# Shaping a minibinder against a rhodanese-like protein

The surface covered by the binder combined an exposed phenylalanine, a short threonine–glycine–serine loop and one face of the adjoining helix. It belonged to a rhodanese-like domain-containing protein from Angelakisella massiliensis. An 82-residue minibinder lay against it with the first two of its three helices.

Target sequence: MEHKSFQGMILVDVRSQEEYEAGALPGSIRLDCFDIQEDTVRLLLPDRNAPIGVFCHTGSRSAPAVLRLRQLGYTQVTDLGGLPLPGAEEEEENGGMDKSSPME

Starting binder: MSAFYEKIRSDMRFFIDVNAERAKAIKDKAAAKRLMLELKDFFLDFFRRNRKNPEFSPEENERLRKEMDELIDKVLAEIEAQ

Here is the predicted structure of the unmutated complex.
């Protein structure tokens, strides 16, 4: 489970701030799906030829995000779709502190 | 309409269009509708989080919410009619 070496891909999390704060995949870069524009993306992802994997909770946001990144000239972007919520690691991190709706 | 409004409107319509095409390819109607409803929840949360954003007026917010409702309701009806 090497985050920075997850099959050599840079992992990009396009979920909401609330979802990200509830539990982030370690090593991933958060990029707001509404902030996929030249200026922001070039700062976060300076190598347009780097392999990039984009994910969200269900895949509804990663698909359009991938298309936007390709439009901006990123050449190796993969849509990873939905990944399990980080809050699903409940045994030790859940602690019963948050009843956030996206439990499933 | 502000620049922020126009950007969010453009992004919203693009997200809905992409997912409408994906939903049409899903054989299970309940799953296809769930995809669109989860996208709707994401936008509703965005609108709520931005109620006090000075770049995004209450009128602009309400206008986008209504447009979103209309577009998603249309896609849900198309899924059901399949």
């Amino acid at each position: 489970m090497e985050h920075k070496s997850f099959q050599g891909m840079i992992l990009v999390d396009v979920r909401s701030q609330e979802e990200y704060e509830a539990g982030a995949l370690p090593g991933s870069i958060r990029l707001d799906c509404f902030d996929i524009q030249e200026d922001t993306v070039r700062l976060l992802l300076p190598d347009r030829n780097a392999p990039i994997g984009v994910f969200c909770h269900t895949g509804s946001r990663s698909a359009p995000a991938v298309l936007r990144l390709r439009q901006l000239g990123y050449t190796q972007v993969t849509d990873l779709g939905g990944l399990p919520l980080p809050g699903a690691e409940e045994e030790e991190e859940n602690g019963g502190m948050d009843k956030s709706s996206p439990m499933e | 309409m502000s620049a922020f409004y126009e950007k969010i409107r453009s992004d919203m319509r693009f997200f809905i269009d992409v997912n409408a095409e994906r939903a049409k390819a899903i054989k299970d109607k309940a799953a296809a509708k769930r995809l669109m409803l989860e996208l709707k929840d994401f936008f509703l949360d965005f609108f709520r989080r931005n109620r006090k954003n000075p770049e995004f007026s209450p009128e602009e917010n309400e206008r986008l919410r209504k447009e979103m409702d209309e577009l998603i309701d249309k896609v849900l009806a198309e899924i059901e009619a399949q």

None of these binders was made or tested, so every structure and binding effect here is a prediction. Each candidate was built from and compared with the reference, the best design up to that point. Changes always refer to binder residues.

## The target's helix and the F34 patch

F14→W, in binder helix 1, greatly reduced predicted binding. The phenylalanine had rested against the target's P64, L67 and R68. The candidate could not be docked reliably, but tryptophan's larger ring may have been a poor fit there.

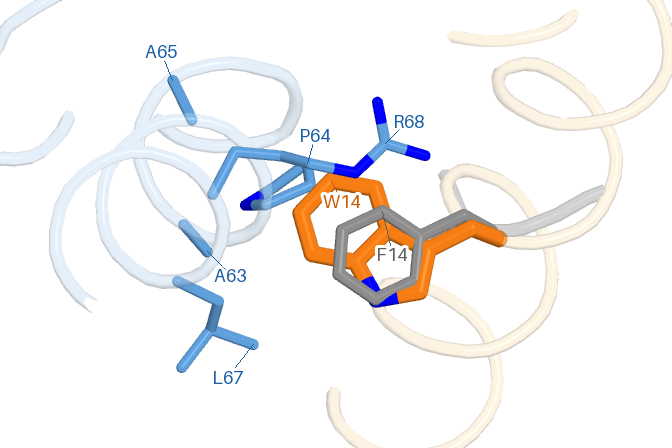
F14→W overlaid on the earlier pose near target P64, L67 and R68, with the old side chain gray, the new one orange and target residues blue. The close-ups each come from a single predicted structure, whose polar contacts are dashed; some don't hold up in repeat predictions, and the text doesn't count them.

The combination of R22→P, E38→K, L39→D and F46→M had a strongly negative predicted effect. The first three positions had met the target's loop, and F46 had touched target F34. No dependable pose emerged. Proline can disrupt a helix and aspartate replaced a hydrophobic contact with a charge, but neither could be singled out.

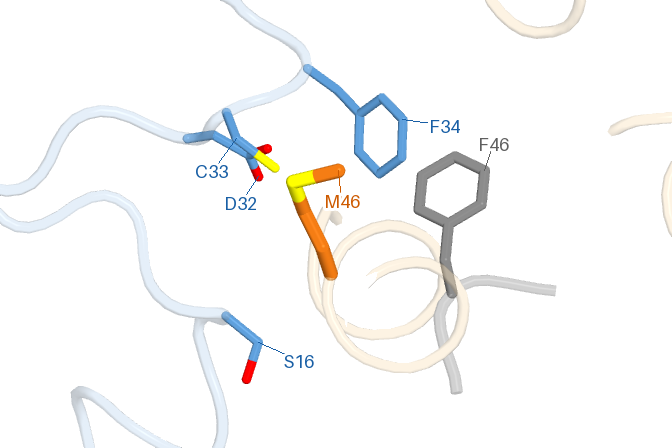
F46→M overlaid on the earlier pose, beside target C33 and F34.

With K7→Y, S10→E, F15→I and N19→Y, all in helix 1, the binder was predicted to bind far worse. K7 and N19 had hydrogen-bonded to the target backbone at F34 and S60, F15 had lain against target C33, R61 and P64, and S10 had only grazed R68. The new placement was too uncertain to show which loss mattered.

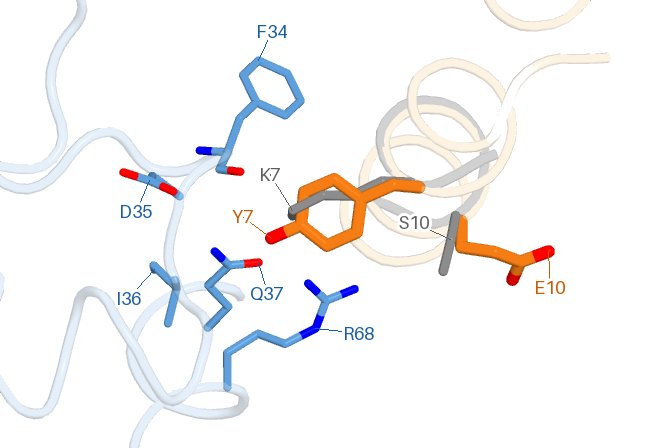
K7→Y and S10→E overlaid on the earlier pose, near target F34, Q37 and R68.

N19→D alone reduced predicted binding. Aspartate is about the size of asparagine, but it is charged and cannot normally donate a hydrogen bond. It may therefore have lost the link to the target's S60 backbone, though no trustworthy pose confirmed this.

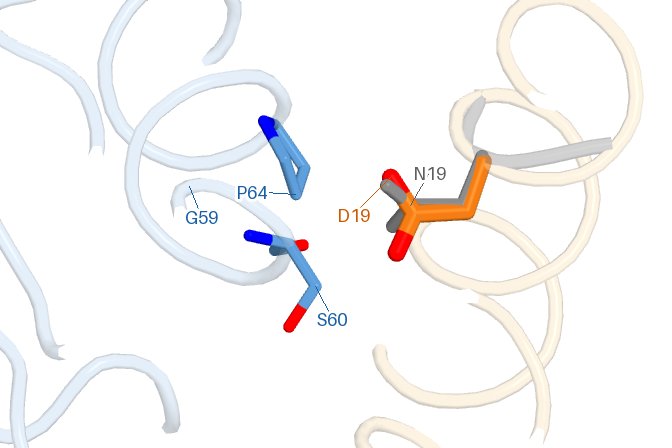
N19→D overlaid on the earlier pose, beside target G59, S60 and P64.

Next came I8→M, F15→V and F43→Y, and predicted binding fell sharply. I8 and F43 had flanked target F34 from separate helices. The complex was poorly defined, although short, branched valine plausibly failed to span the space F15 had filled.

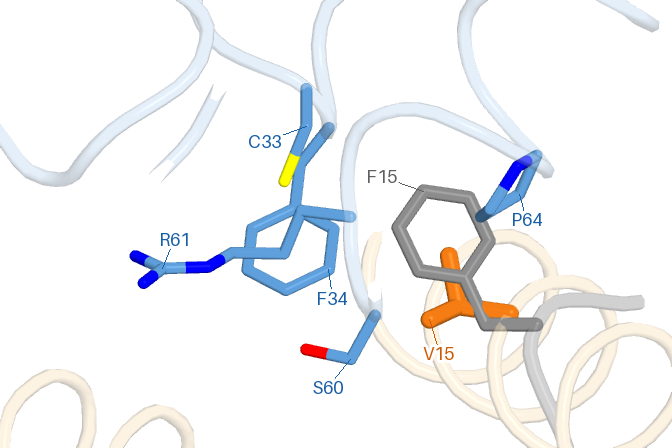
F15→V with target C33, F34, R61 and P64.

A candidate carrying F14→Y, F15→W, E38→S and F43→V was predicted to bind much worse. It altered three phenylalanines facing the target's helix and F34, along with the glutamate bonded to target T58. Without a credible pose, their effects could not be separated.

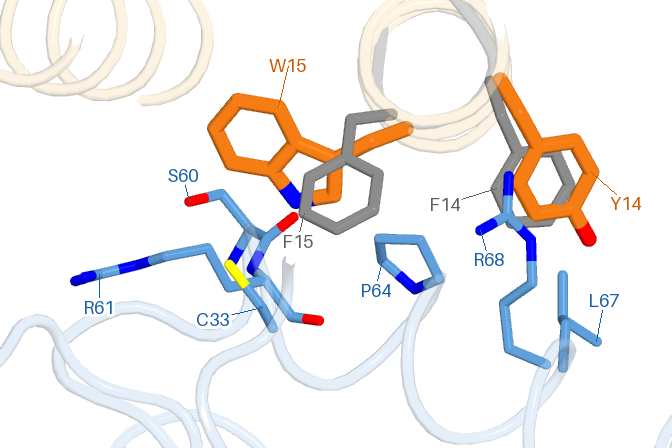
F15→W and F14→Y overlaid on the earlier pose, near target R61, P64, L67 and R68.

## The loop from T58 to S60

R22→E, in helix 1, had a negative predicted effect. Arginine had hydrogen-bonded to the backbone of target G59 while leaning on A63. The candidate's pose was unresolved, but a shorter, acidic side chain would be unable to donate that bond.

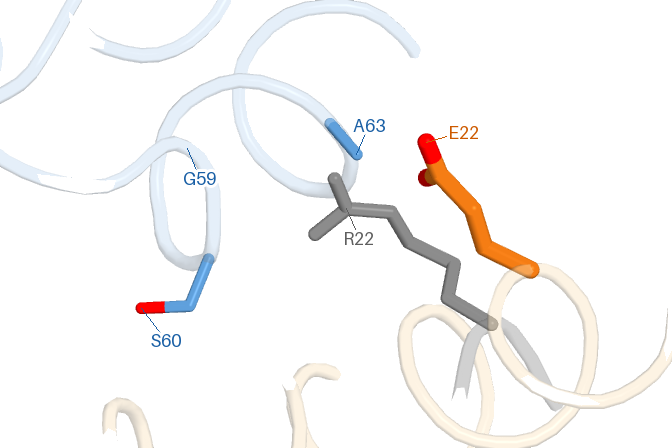
R22→E beside target G59, S60 and A63.

E38→S on its own, in helix 2, greatly improved predicted binding. Serine kept glutamate's hydrogen bond and close contact with target T58 and added a hydrogen bond to S60. Binder M12 and F15 also gained contact with target F34, suggesting that the small hydroxyl side chain let the surfaces settle closer. The other changes in the earlier four-change candidate had evidently masked this benefit. This design became the reference.

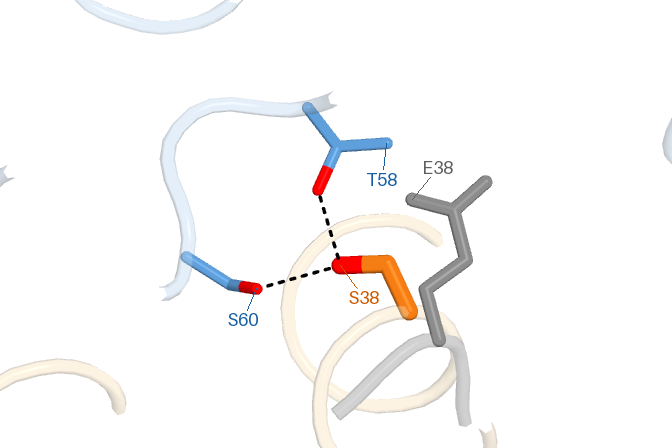
E38→S beside target T58 and S60.

Predicted binding was heavily reduced by N19→I, R22→F, L35→S and R65→K. The first two removed side chains that had bonded to the target loop's backbone, and the third shortened a leucine touching target S60. R65, in helix 3, had no lasting target contact. Lost hydrogen bonds were a plausible cause, but the pose was unreliable.

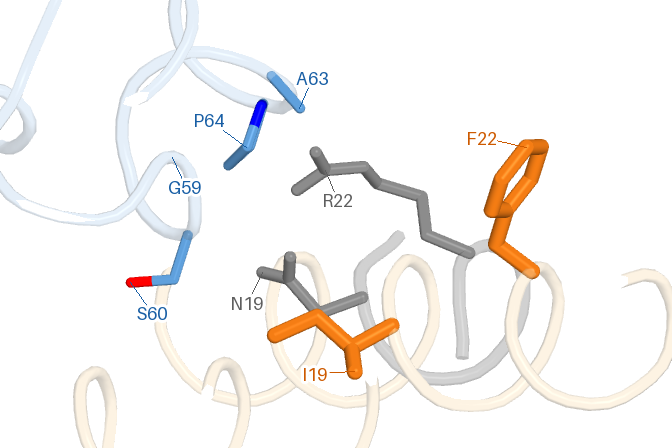
R22→F and N19→I overlaid on the earlier pose, near target G59, S60, A63 and P64.

## Helix 2 and the space between F34 and R61

L35→V, L39→Q, F42→P and R65→Q together were predicted to bind worse. V35 made a backbone hydrogen bond to target S60, while Q39 only brushed the serine that leucine had pressed against. P42 kept target R61 but lost C33 and F34, and Q65 stayed off the interface. Binder K7 and I8 also let go of F34, so a looser hold on that ring may explain the result.

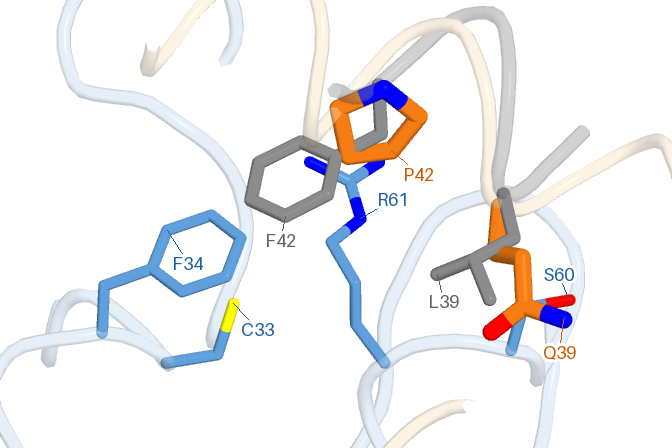
F42→P and L39→Q with target C33, F34, S60 and R61.

For F15→N, L39→K, L44→I and R65→H, the predicted effect was strongly negative. Positions 44 and 65 had not steadily touched the target. The other two changes put polar groups where hydrophobic ones had met target F34, P64 and S60, a likely cost, though no clear binding geometry emerged.

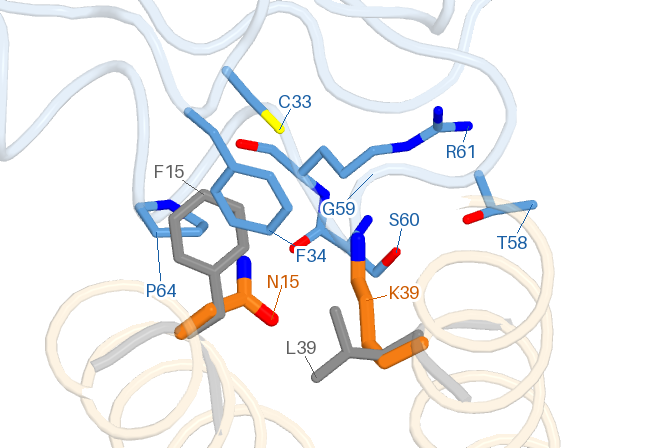
F15→N and L39→K overlaid on the earlier pose, near target F34, S60, R61 and P64.

Combining L39→D, F42→Y, F46→L and R49→L in helix 2 left the binder predicted to bind far worse. L39 had touched target S60, both phenylalanines had met F34, and R49 had by then only skimmed target S16 and E18. The model could not place this candidate with confidence, leaving the cause open.

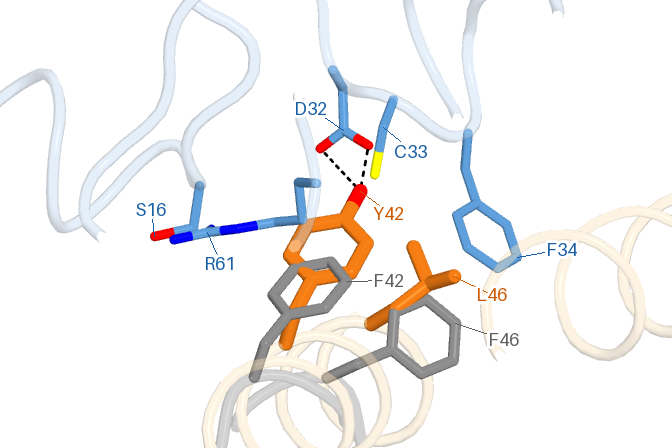
F42→Y and F46→L with target C33, F34 and R61.

K7→R, F15→M, F42→T and F46→W improved predicted binding. M15 retained target F34, R61 and P64, T42 retained F34 and R61, and both lost C33. W46 stayed against F34. R7 held no steady contact in place of lysine's backbone bond, and binder I8 and D11 also left F34. These losses did not explain the gain, although flexible methionine and a broader ring may have fitted better around F34. All four changes entered the reference.

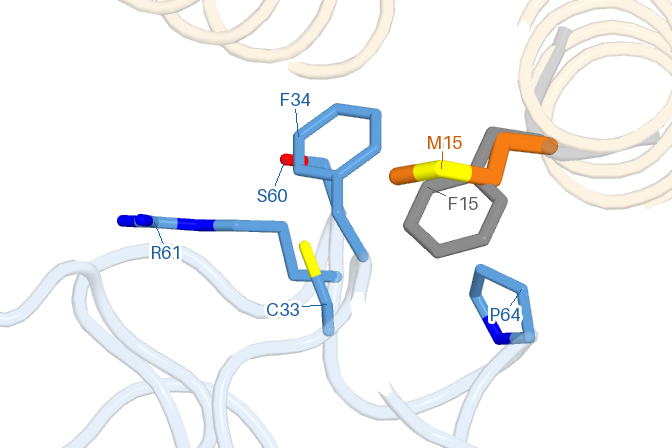
F15→M with target C33, F34, R61 and P64.

With T42→V, D69→V and E70→A, the design was predicted to bind better and became the reference. Valine touched target F34 and R61 as threonine had, with a methyl replacing the hydroxyl, which may have suited the neighboring ring. Positions 69 and 70, in helix 3, had no persistent target contact before or after, so the source of the gain remained uncertain.

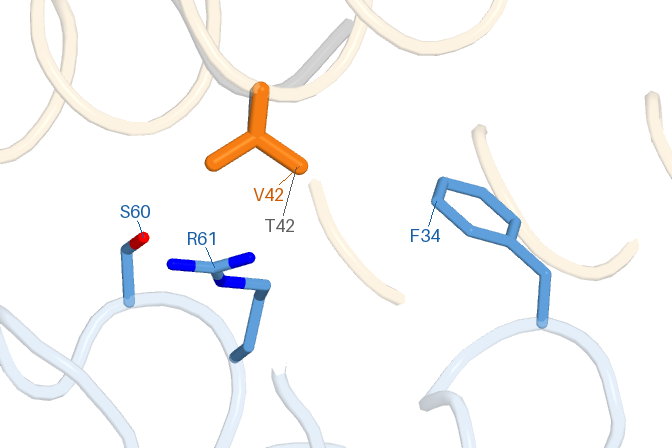
T42→V with target F34, S60 and R61.

## The target's helix and its neighboring loop

F14→W, V18→A, L39→I and V42→T sharply reduced predicted binding. Binder F14 and V18 had together covered target P64 and L67, L39 had met S60, and V42 had touched F34 and R61. No convincing pose was found. Tryptophan at 14 had been costly alone and may have contributed again.

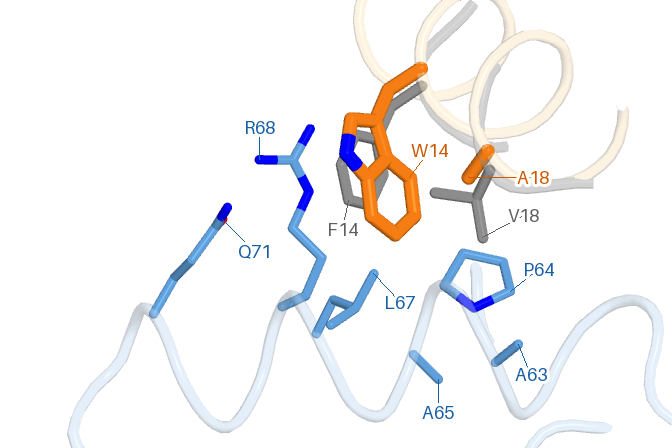
F14→W and V18→A overlaid on the earlier pose, near target A63, P64, L67 and R68.

The predicted effect of R22→N was negative. Arginine's hydrogen bond to the target's G59 backbone disappeared, and asparagine made only glancing contact with A63. It can donate hydrogen bonds, but apparently lacked the reach.

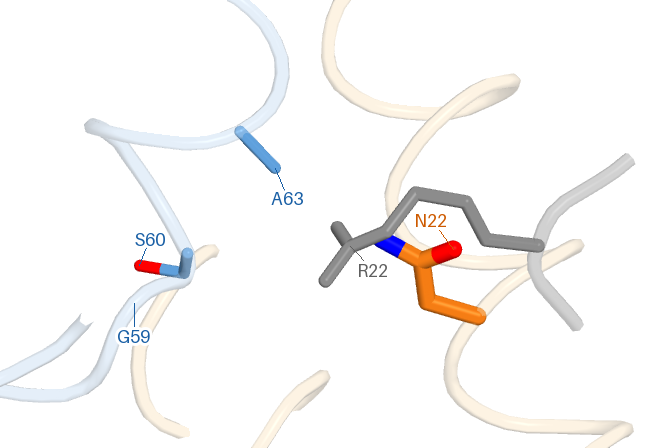
R22→N beside target G59, S60 and A63.

R22→S was predicted to bind much worse. Serine kept no stable contact with target G59 or A63, the binder shifted, and its S38 lost the hydrogen bond to target S60. Arginine thus seemed to help position the binder along the whole loop.

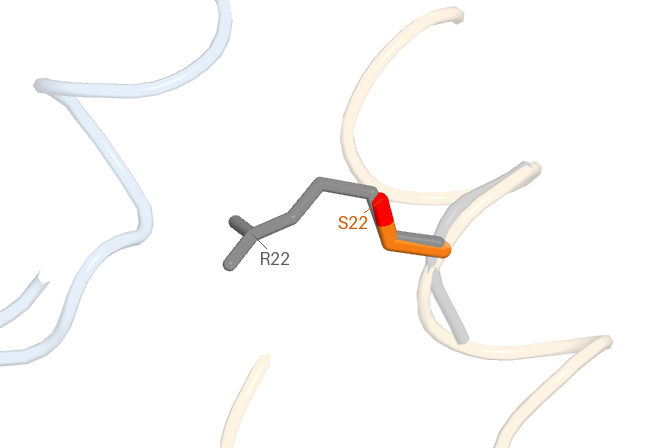
R22→S with the old binder laid onto the new pose, where no target residue was close enough to be drawn.

S38→K reduced predicted binding. Lysine still touched target T58, but lost serine's hydrogen bonds to T58 and S60 and brought a positive charge near target R61. Both effects probably counted against it.

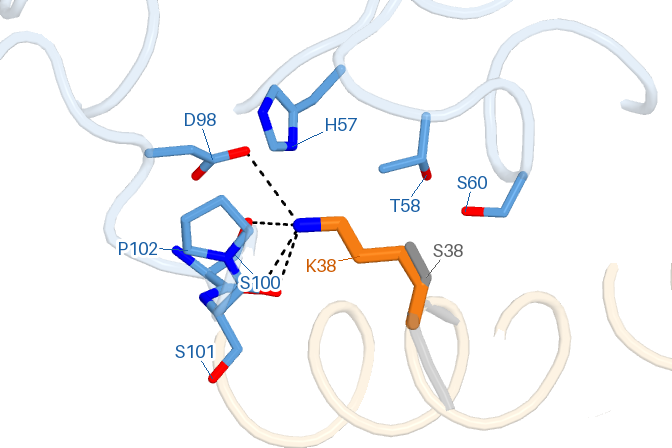
S38→K with target H57, T58 and S60.

With S10→H, R22→F and F43→T, predicted binding dropped steeply. S10 had lain at the fringe near target R68, R22 had bonded to G59, and F43 had adjoined F34. The pose was uncertain, but the outcome agreed with every other replacement of R22.

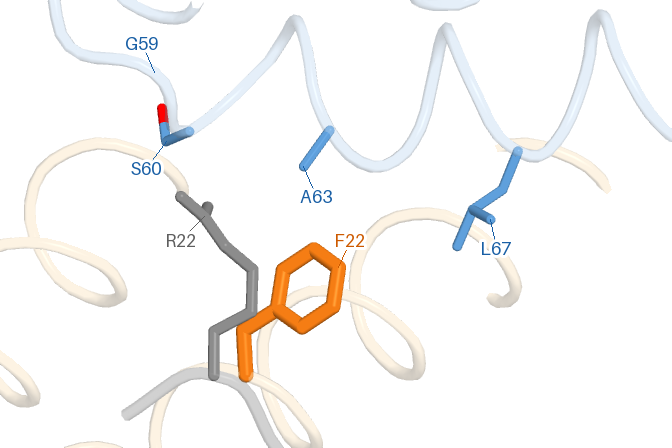
R22→F with target G59, S60, A63 and L67.

## The assembled interface

The best design was the reference that acquired T42→V, D69→V and E70→A, and it also carried K7→R, F15→M, E38→S and F46→W. It was predicted to bind far better than the start, with a confidently modelled interface.

Final binder: MSAFYERIRSDMRFMIDVNAERAKAIKDKAAAKRLMLSLKDVFLDWFRRNRKNPEFSPEENERLRKEMVALIDKVLAEIEAQ

In this model, binder R7 did hydrogen-bond to the target's F34 backbone and Q37, though it had shown no steady contact when introduced. Binder D11 and R48 formed salt bridges with target R68 and E18 respectively, while binder D45 remained close to the like charge of E18.

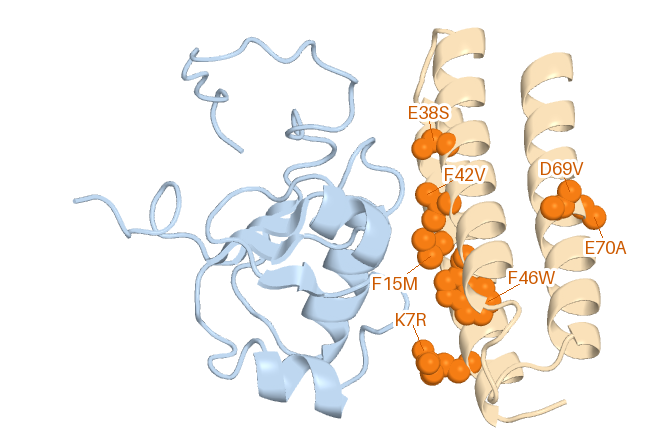
The final complex, with the target pale blue, the binder pale orange and side chains that differ from the start as orange spheres.

## What this surface wants

The predictions favored precise hydrogen bonding at the target's T58–S60 loop: a small serine at binder position 38, a neutral asparagine at 19 and a long arginine at 22. Single changes supported each. They argued against an acid at 19 or 22, a short side chain at 22 and lysine at 38.

Elsewhere they favored hydrophobic cover. Binder F14 and V18 lay on the target's helix, where tryptophan at 14 was best avoided, and L35 and L39 lay against target S60. Binder M12, M15, V42, F43 and W46 surrounded target F34. Position 15 tolerated phenylalanine or methionine, and 42 did not need a ring. Polar residues at 15 or 39 appeared only in candidates predicted to bind worse, but these positions were always changed alongside others, so that advice is more tentative.